Editing a nanobody against a YpoC-like domain-containing protein

The target was a YpoC-like domain-containing protein from Bacillales, with the sequence: MNIDAITKEKIDEWFAEWALLEAQIHAAHQARNGKAKGLMEEAIRLFERLVNEAGEEVLPINGVERLTFIKTKPGQYACYRQIDELFKETKKRTARLRLQATKR

The starting nanobody, numbered sequentially along its chain, was: EVQLVESGGRLVRTGGSLRLSCAASGRTFNIIQTGWFRQAPGKEREVVAAIYVPGDVIWHADFVKGRFTISRDNAKNTVYLQMNSLKPEDTAVYYCAALIRLSDGSVKFYWGQGTQVTVSS

Computed backbone of the complex, before any changes:
Amino acid sequence: MNIDAITKEKIDEWFAEWALLEAQIHAAHQARNGKAKGLMEEAIRLFERLVNEAGEEVLPINGVERLTFIKTKPGQYACYRQIDELFKETKKRTARLRLQATKR
Amino acid sequence: EVQLVESGGRLVRTGGSLRLSCAASGRTFNIIQTGWFRQAPGKEREVVAAIYVPGDVIWHADFVKGRFTISRDNAKNTVYLQMNSLKPEDTAVYYCAALIRLSDGSVKFYWGQGTQVTVSS
Repeated sequence: MNIDAITKEKIDEWFAEWALLEAQIHAAHQARNGKAKGLMEEAIRLFERLVNEAGEEVLPINGVERLTFIKTKPGQYACYRQIDELFKETKKRTARLRLQATKR
Repeated sequence: EVQLVESGGRLVRTGGSLRLSCAASGRTFNIIQTGWFRQAPGKEREVVAAIYVPGDVIWHADFVKGRFTISRDNAKNTVYLQMNSLKPEDTAVYYCAALIRLSDGSVKFYWGQGTQVTVSS
């Protein structure tokens, strides 16, 4: 899969899905209700689907190592913060790569 | 073949109330999370409220806190947004969305087509 084949609509779906998960993970941590882990597992699956479909060139620096750490303790607040950064960086890289593709 | 269909958007006066509905139809599926987004003219889509179905984890954005309430009816596969004390800045197209586990185990995100809410002064 490469970035040229991915539609704007699909990218918007990925980051809309993250918006829903992020809001709920934040709320789960604020409530200390033990629900963040399950939500984080969904977020990890989303991130993996995104990279698989868009291609590894969208993956942020050290993204494999960072995701591996997140998978070890997904219920921790620090891991939520780290996956939020991965999504932000991936969004920027995806937008940059798509812009470069459209200039051709 | 899951479809999300919103209804209930209309013109209402400032201070009024409105209830939006989003019905999910289609073959067997498990809703993992669902929520409402809105998009005002010239603005980006923003999340308004959400439910994570396992454990019923509910969230509302600060800009609607105390005024809007998300809820759902499992028997009808329907999600609601009760909107009270409406303000002109609530004018937007409202979209429901759901993350759904299909019978083959795959997970897919769905949008509704949107329903227009207009709040007059």

All structures and changes in binding described here were computed, not measured in the laboratory.

Predicted binding after Q33N, in CDR1, improved. The glutamine had rested against target L20 and L21, whereas the shorter asparagine hydrogen bonded to target Q24. Binder Y52 lost its backbone hydrogen bond to that same residue, so the repositioned amide was probably the better partner for it. Q33N was carried forward.

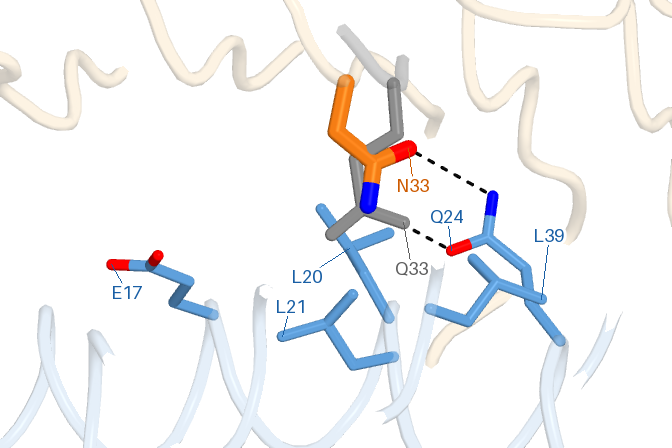
Q33N near target L20, L21 and Q24, with the old side chain gray, the new one orange and target residues blue. These views use one predicted model apiece and draw its polar contacts as dashes; a bond that most other predictions lack is treated as absent in the text.

When S106T was applied to CDR3, predicted binding stayed flat. Neither serine nor threonine made lasting contact with the target, so the extra methyl group probably had little to act on, although binder Y52 now reached target E42. The edit was not kept.

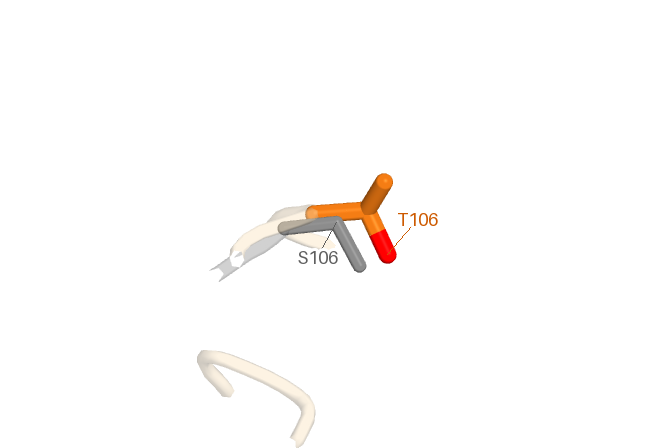
S106T, with no target residue close enough to be drawn.

Relative to the best design so far, Y52L/V57D/L99N was predicted to disfavor complex formation. In CDR2, L52 exchanged target L39 for Q24 and K35, while D57 formed a salt bridge with target K35 and a hydrogen bond to target N33. In CDR3, the leucine had lain against target E17 and E42, but N99 only grazed the surface. The binder's own N33 also lost its hydrogen bond to target Q24. The new polar contacts apparently did not repay these losses, and the variant was dropped.

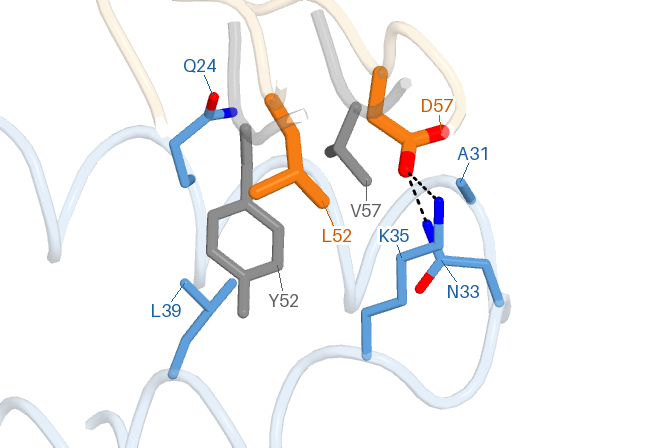
Y52L/V57D near target Q24, N33, K35 and L39, with the old binder laid onto the new pose.

Modelled binding after G35S/G55A/F109A deteriorated sharply, and the binder could not be placed reliably. Previously, G35 in CDR1 had brushed target L20, G55 in CDR2 had made a backbone hydrogen bond to target K35, and F109 in CDR3 had covered target E13, A16, E17 and L20. Removing that broad ring was a plausible cause, though not separable from the glycine edits. None was kept.

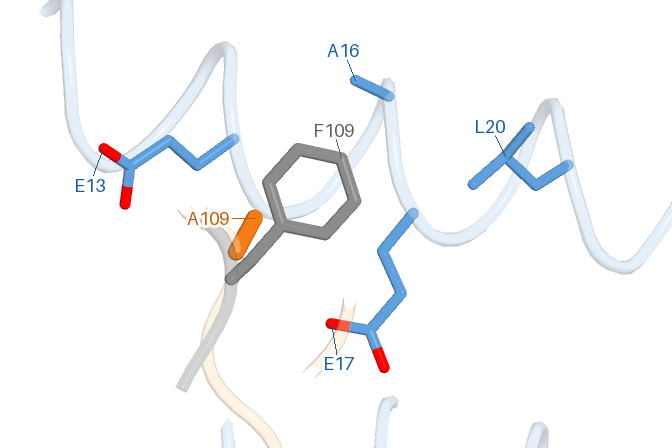
F109A near target E13, A16, E17 and L20, with the variant laid onto the earlier design's pose.

With I32Y/A50Y applied, expected binding went down steeply, again leaving no trustworthy arrangement of the complex. I32 in CDR1 had only skimmed target E42, while A50 in CDR2 had sat against target Q24. A tyrosine may not have fitted where a methyl group had been, but either edit could have been responsible. Both were discarded.

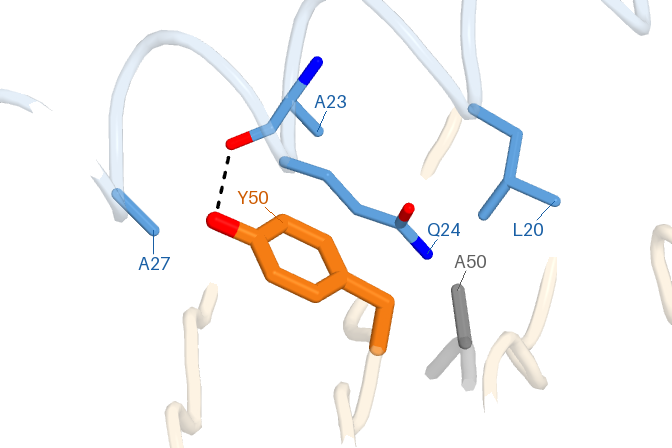
A50Y near target L20, A23, Q24 and A27.

Compared with the best design so far, A50S/Y52Q in CDR2 was predicted to strongly disfavor the complex. The old residues had made packing contacts with target Q24 and L39, respectively; both new ones hydrogen bonded to target Q24. Meanwhile binder N33 lost its bond to that glutamine, and binder G55 and V57 let go of target K35. Crowding polar groups around one partner seemingly displaced more useful contacts. The variant was dropped.

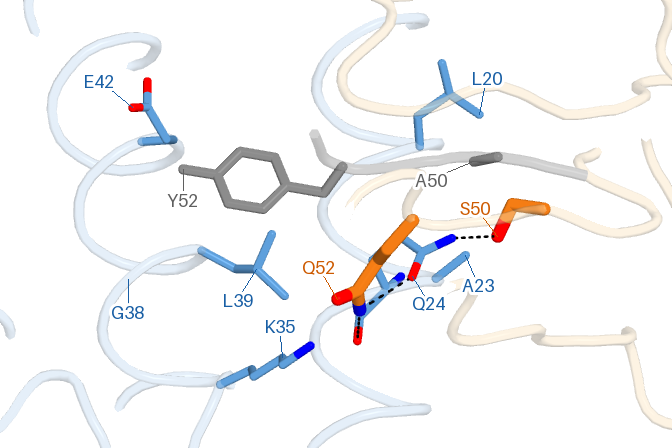
A50S/Y52Q near target Q24, K35 and L39.

Computed binding after Y52H/L99V/L102F improved. In CDR2, H52 kept the tyrosine's contact with target L39 and added packing and a hydrogen bond with target E42, a pairing that suits a compact ring able to donate to a carboxylate. In CDR3, V99 kept target E17 but gave up E42, and position 102 had no lasting contact before or after. Binder N33, V57 and V107 also gained contacts with target L20, Q24 and R49, respectively. No edit could be credited alone, and all three were carried forward.

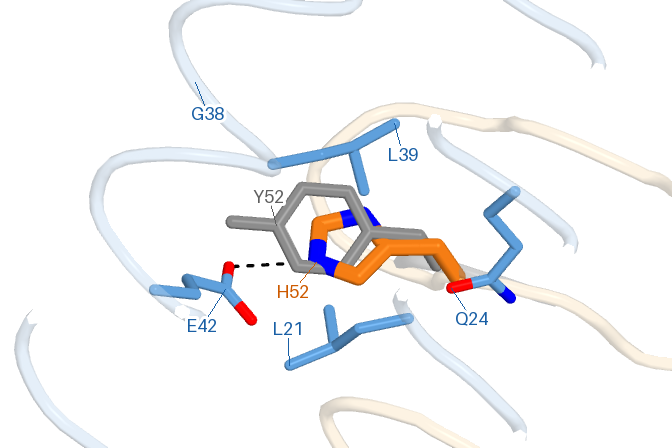
Y52H near target Q24, L39 and E42.

When F109Q was applied to CDR3, predicted binding fell a long way. The ring had spanned target E13, A16 and E17, whereas glutamine held only E13, hydrogen bonding to its backbone. Binder H52 also lost its hydrogen bond to target E42, which formed a salt bridge with binder R101. This stretch of helix seemed to prefer nonpolar cover despite its glutamates, whose side chains have hydrocarbon stems. F109 was retained.

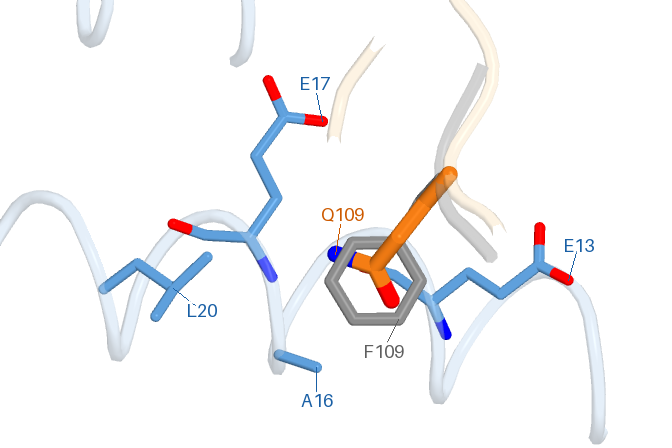
F109Q near target E13, A16 and E17.

Relative to the best design so far, G35I/V57L was computed to strongly disfavor complex formation. In CDR1, I35 pressed on target A16 and L20, where glycine had hardly reached the surface. In CDR2, L57 left target K35 and L39 for A23 and A27, keeping Q24. The whole binder shifted, and its N33 lost the hydrogen bond to target Q24, suggesting that the original fit had no room for the added bulk. Neither edit was kept.

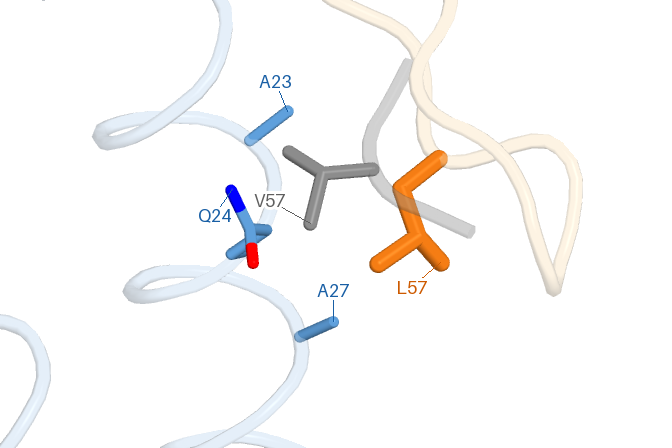
V57L near target A23, Q24 and A27, with the old binder laid onto the new pose.

Predicted binding after G55L/W59I, both in CDR2, improved. L55 preserved the backbone hydrogen bond to target K35 and added packing against target G38 and L39. I59 lay on target A23 and Q24, where tryptophan had covered A23 and A27. Binder A50 lost target Q24, but framework V47 gained target A19 and L20, perhaps because the smaller residue at 59 let the framework approach. Both edits were carried forward.

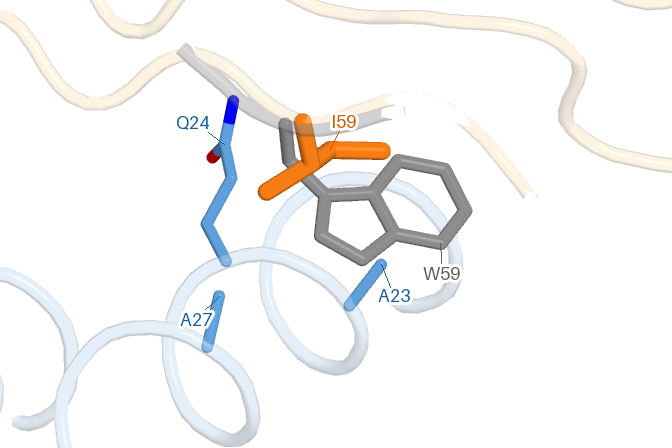
W59I near target A23, Q24 and A27.

With L55I/D56N/F109L applied, modelled binding stayed flat. In CDR2, I55 still covered target G38 and L39, and N56 kept the aspartate's backbone hydrogen bond to target K35. In CDR3, L109 held target A16 and E17 but not E13, which formed a salt bridge with binder K108. In this combination, at least, a nonpolar side chain at 109 apparently did not need to be aromatic. The variant was not adopted.

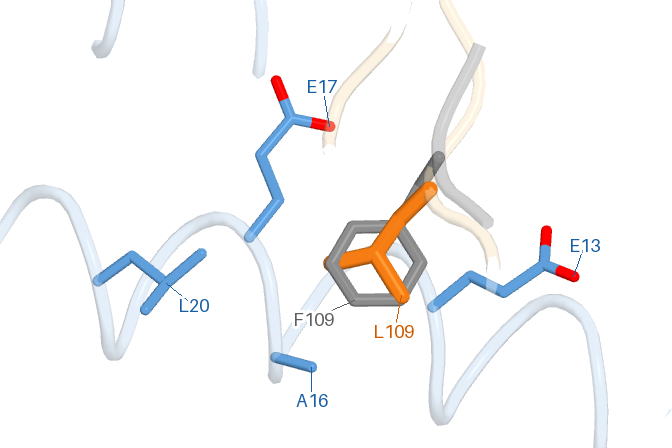
F109L near target E13, A16 and E17.

Against the best design so far, L55G/I100A was predicted to leave complex formation essentially unaffected. Glycine in CDR2 gave up target G38 and L39 but kept the backbone bond to target K35, while position 100 in CDR3 had no lasting contact in either form. The leucine thus appeared dispensable, which pointed to W59I as the likelier source of the earlier gain. Neither edit was kept.

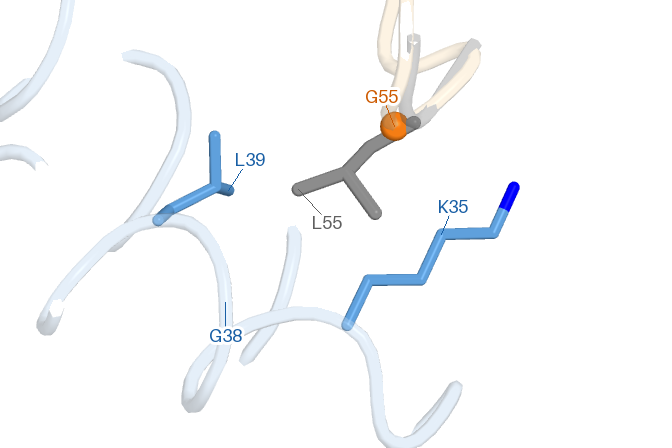
L55G near target K35, G38 and L39.

Expected binding after I32L/I59V/F109Y deteriorated. L32 in CDR1 lost a faint contact with target E42, but V59 in CDR2 still met target A23 and Q24, and Y109 in CDR3 still met target E13, A16 and E17. Apart from binder V107 leaving target R49, the contacts offered little explanation. The variant was dropped.

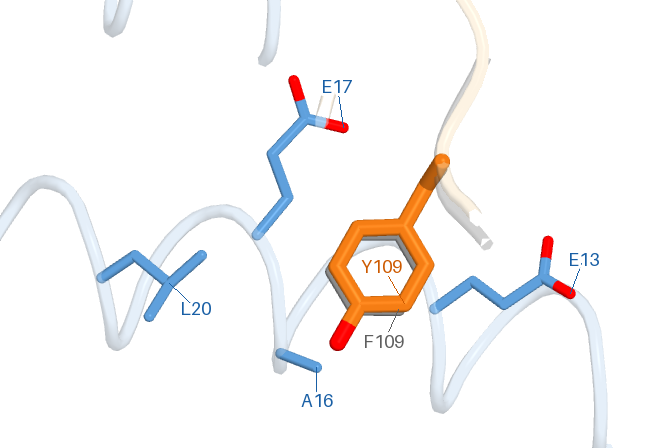
F109Y near target E13, A16 and E17.

When D56N/I59E/F109Y was applied, predicted binding went down sharply. In CDR2, N56 lost the backbone bond to target K35, and E59 traded target Q24 for A27 while staying on A23. Y109 kept the phenylalanine's partners, but binder V47, V107 and W111 lost target L20, R49 and A16, respectively. A carboxylate beside two alanines has nothing to offset its charge, which may have contributed. The edits were discarded.

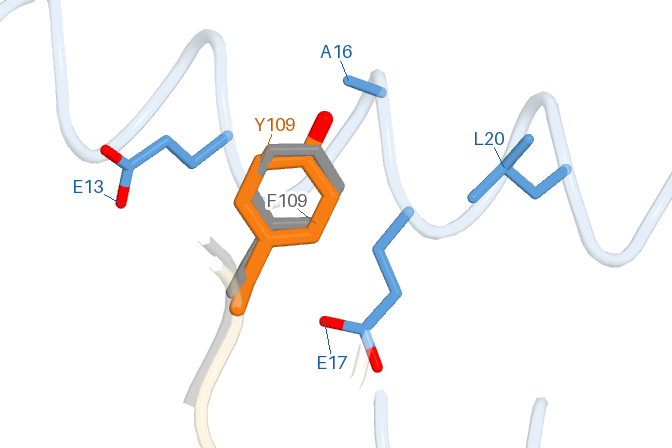
F109Y beside target E13, A16, E17 and L20.

Relative to the best design so far, N33L/H52L/V99N was modelled as strongly disfavoring the complex. The leucines in CDR1 and CDR2 still packed against the target, but could not make the side-chain hydrogen bonds to target Q24 and E42. A backbone bond from L52 to target Q24 evidently did not compensate, nor did a new bond from N99 in CDR3 to target E17. Which polar pairs formed probably mattered more than simply having some. The variant was rejected.

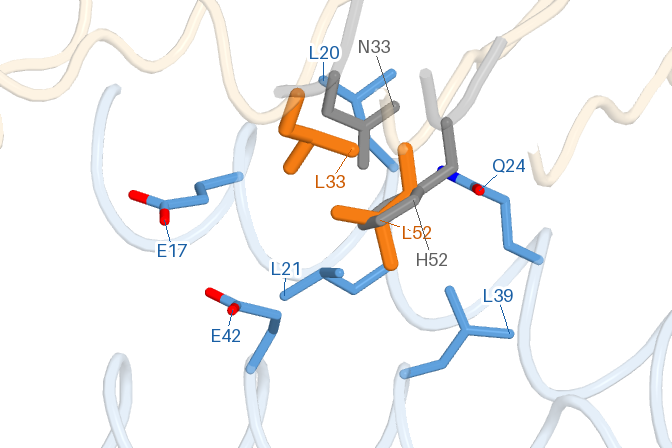
N33L/H52L near target L20, L21, Q24, L39 and E42.

Computed binding after I32Y, in CDR1, remained comparable. Tyrosine settled against target E42, which isoleucine had only grazed, while binder D56 lost its backbone bond to target K35. This tolerance suggested that A50Y had caused the earlier collapse, although the surrounding design had since changed. I32 was retained.

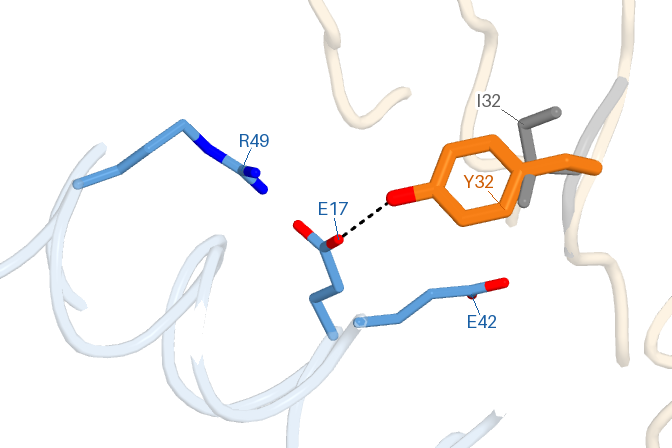
I32Y near target E17, E42 and R49.

With L55D applied to CDR2, predicted binding stayed level. Aspartate lost the packing on target G38 and L39 and formed no salt bridge with target K35, but its backbone bond to that lysine survived. The side chain here again seemed to matter little, and the edit was not kept.

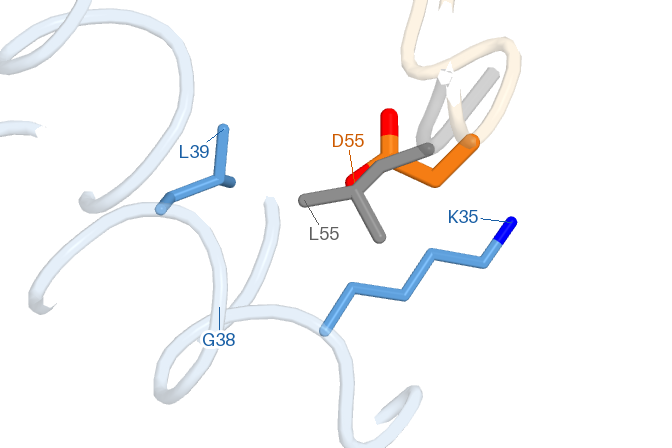
L55D near target K35, G38 and L39.

Compared with the best design so far, T28G/I100A/V107I was predicted to leave complex formation about the same. Positions 28 in CDR1 and 100 in CDR3 had no lasting target contact before or after, and I107 in CDR3 leaned on target R49 as valine had. The interface was essentially preserved, and the variant was not adopted.

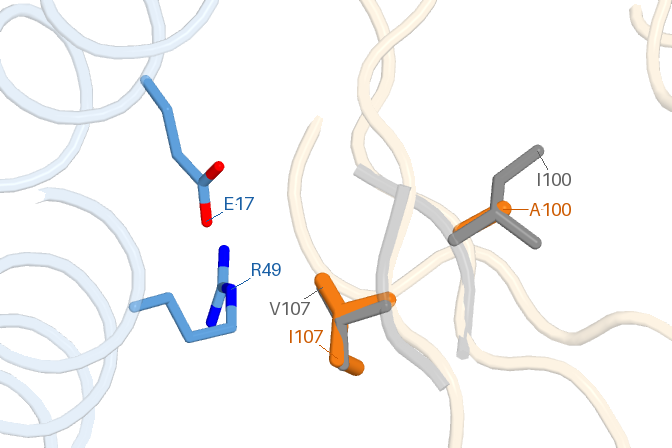
I100A/V107I near target E17 and R49.

Modelled binding after I32R/H52K/F109E deteriorated greatly, and no dependable complex emerged. The edits put a charged residue in each CDR, replacing a faint contact with target E42, the histidine bonded to it, and the ring over target E13, A16 and E17. Repulsion between E109 and the target's glutamates was one plausible cause, but it was not isolated. The edits were discarded.

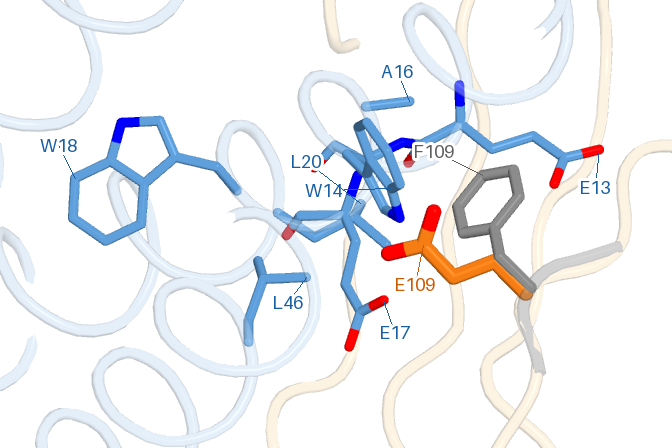
F109E near target E13, A16 and E17, with the variant laid onto the earlier design's pose.

The best design overall carried Q33N/Y52H/G55L/W59I/L99V/L102F and was predicted to bind far better than the start, with a confidently modelled interface. Its sequence was: EVQLVESGGRLVRTGGSLRLSCAASGRTFNIINTGWFRQAPGKEREVVAAIHVPLDVIIHADFVKGRFTISRDNAKNTVYLQMNSLKPEDTAVYYCAAVIRFSDGSVKFYWGQGTQVTVSS

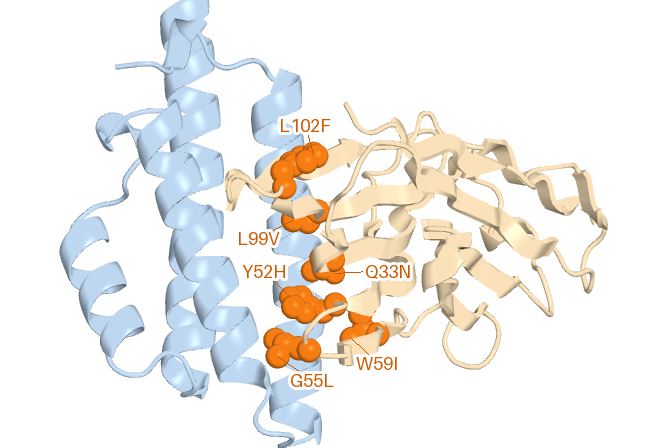
The final complex, with the target pale blue, the binder pale orange and side chains that differ from the start as orange spheres.

On this helical target, the predictions favored a nonpolar surface with a few precisely placed hydrogen bonds. Binder F109 covered target E13, A16 and E17, with leucine tolerated in one combination, while framework F37, V47 and W111 together covered target A16, A19 and L20. The favored polar pairs were binder N33 with target Q24 and, less directly established, binder H52 with target E42. Modest aliphatic side chains suited binder 57, over target Q24, K35 and L39; binder 59, over target A23 and Q24; and binder 99, over target E17. Binder 55 held target K35 through a backbone bond and accepted varied side chains.

The predictions argued against glutamine at binder 109. From combined edits, they also cautioned against alanine, glutamate or tyrosine there, added bulk at 35, 50 or 57, a negative charge at 59, asparagine at 99, and new polar contacts that displaced the bond between binder N33 and target Q24.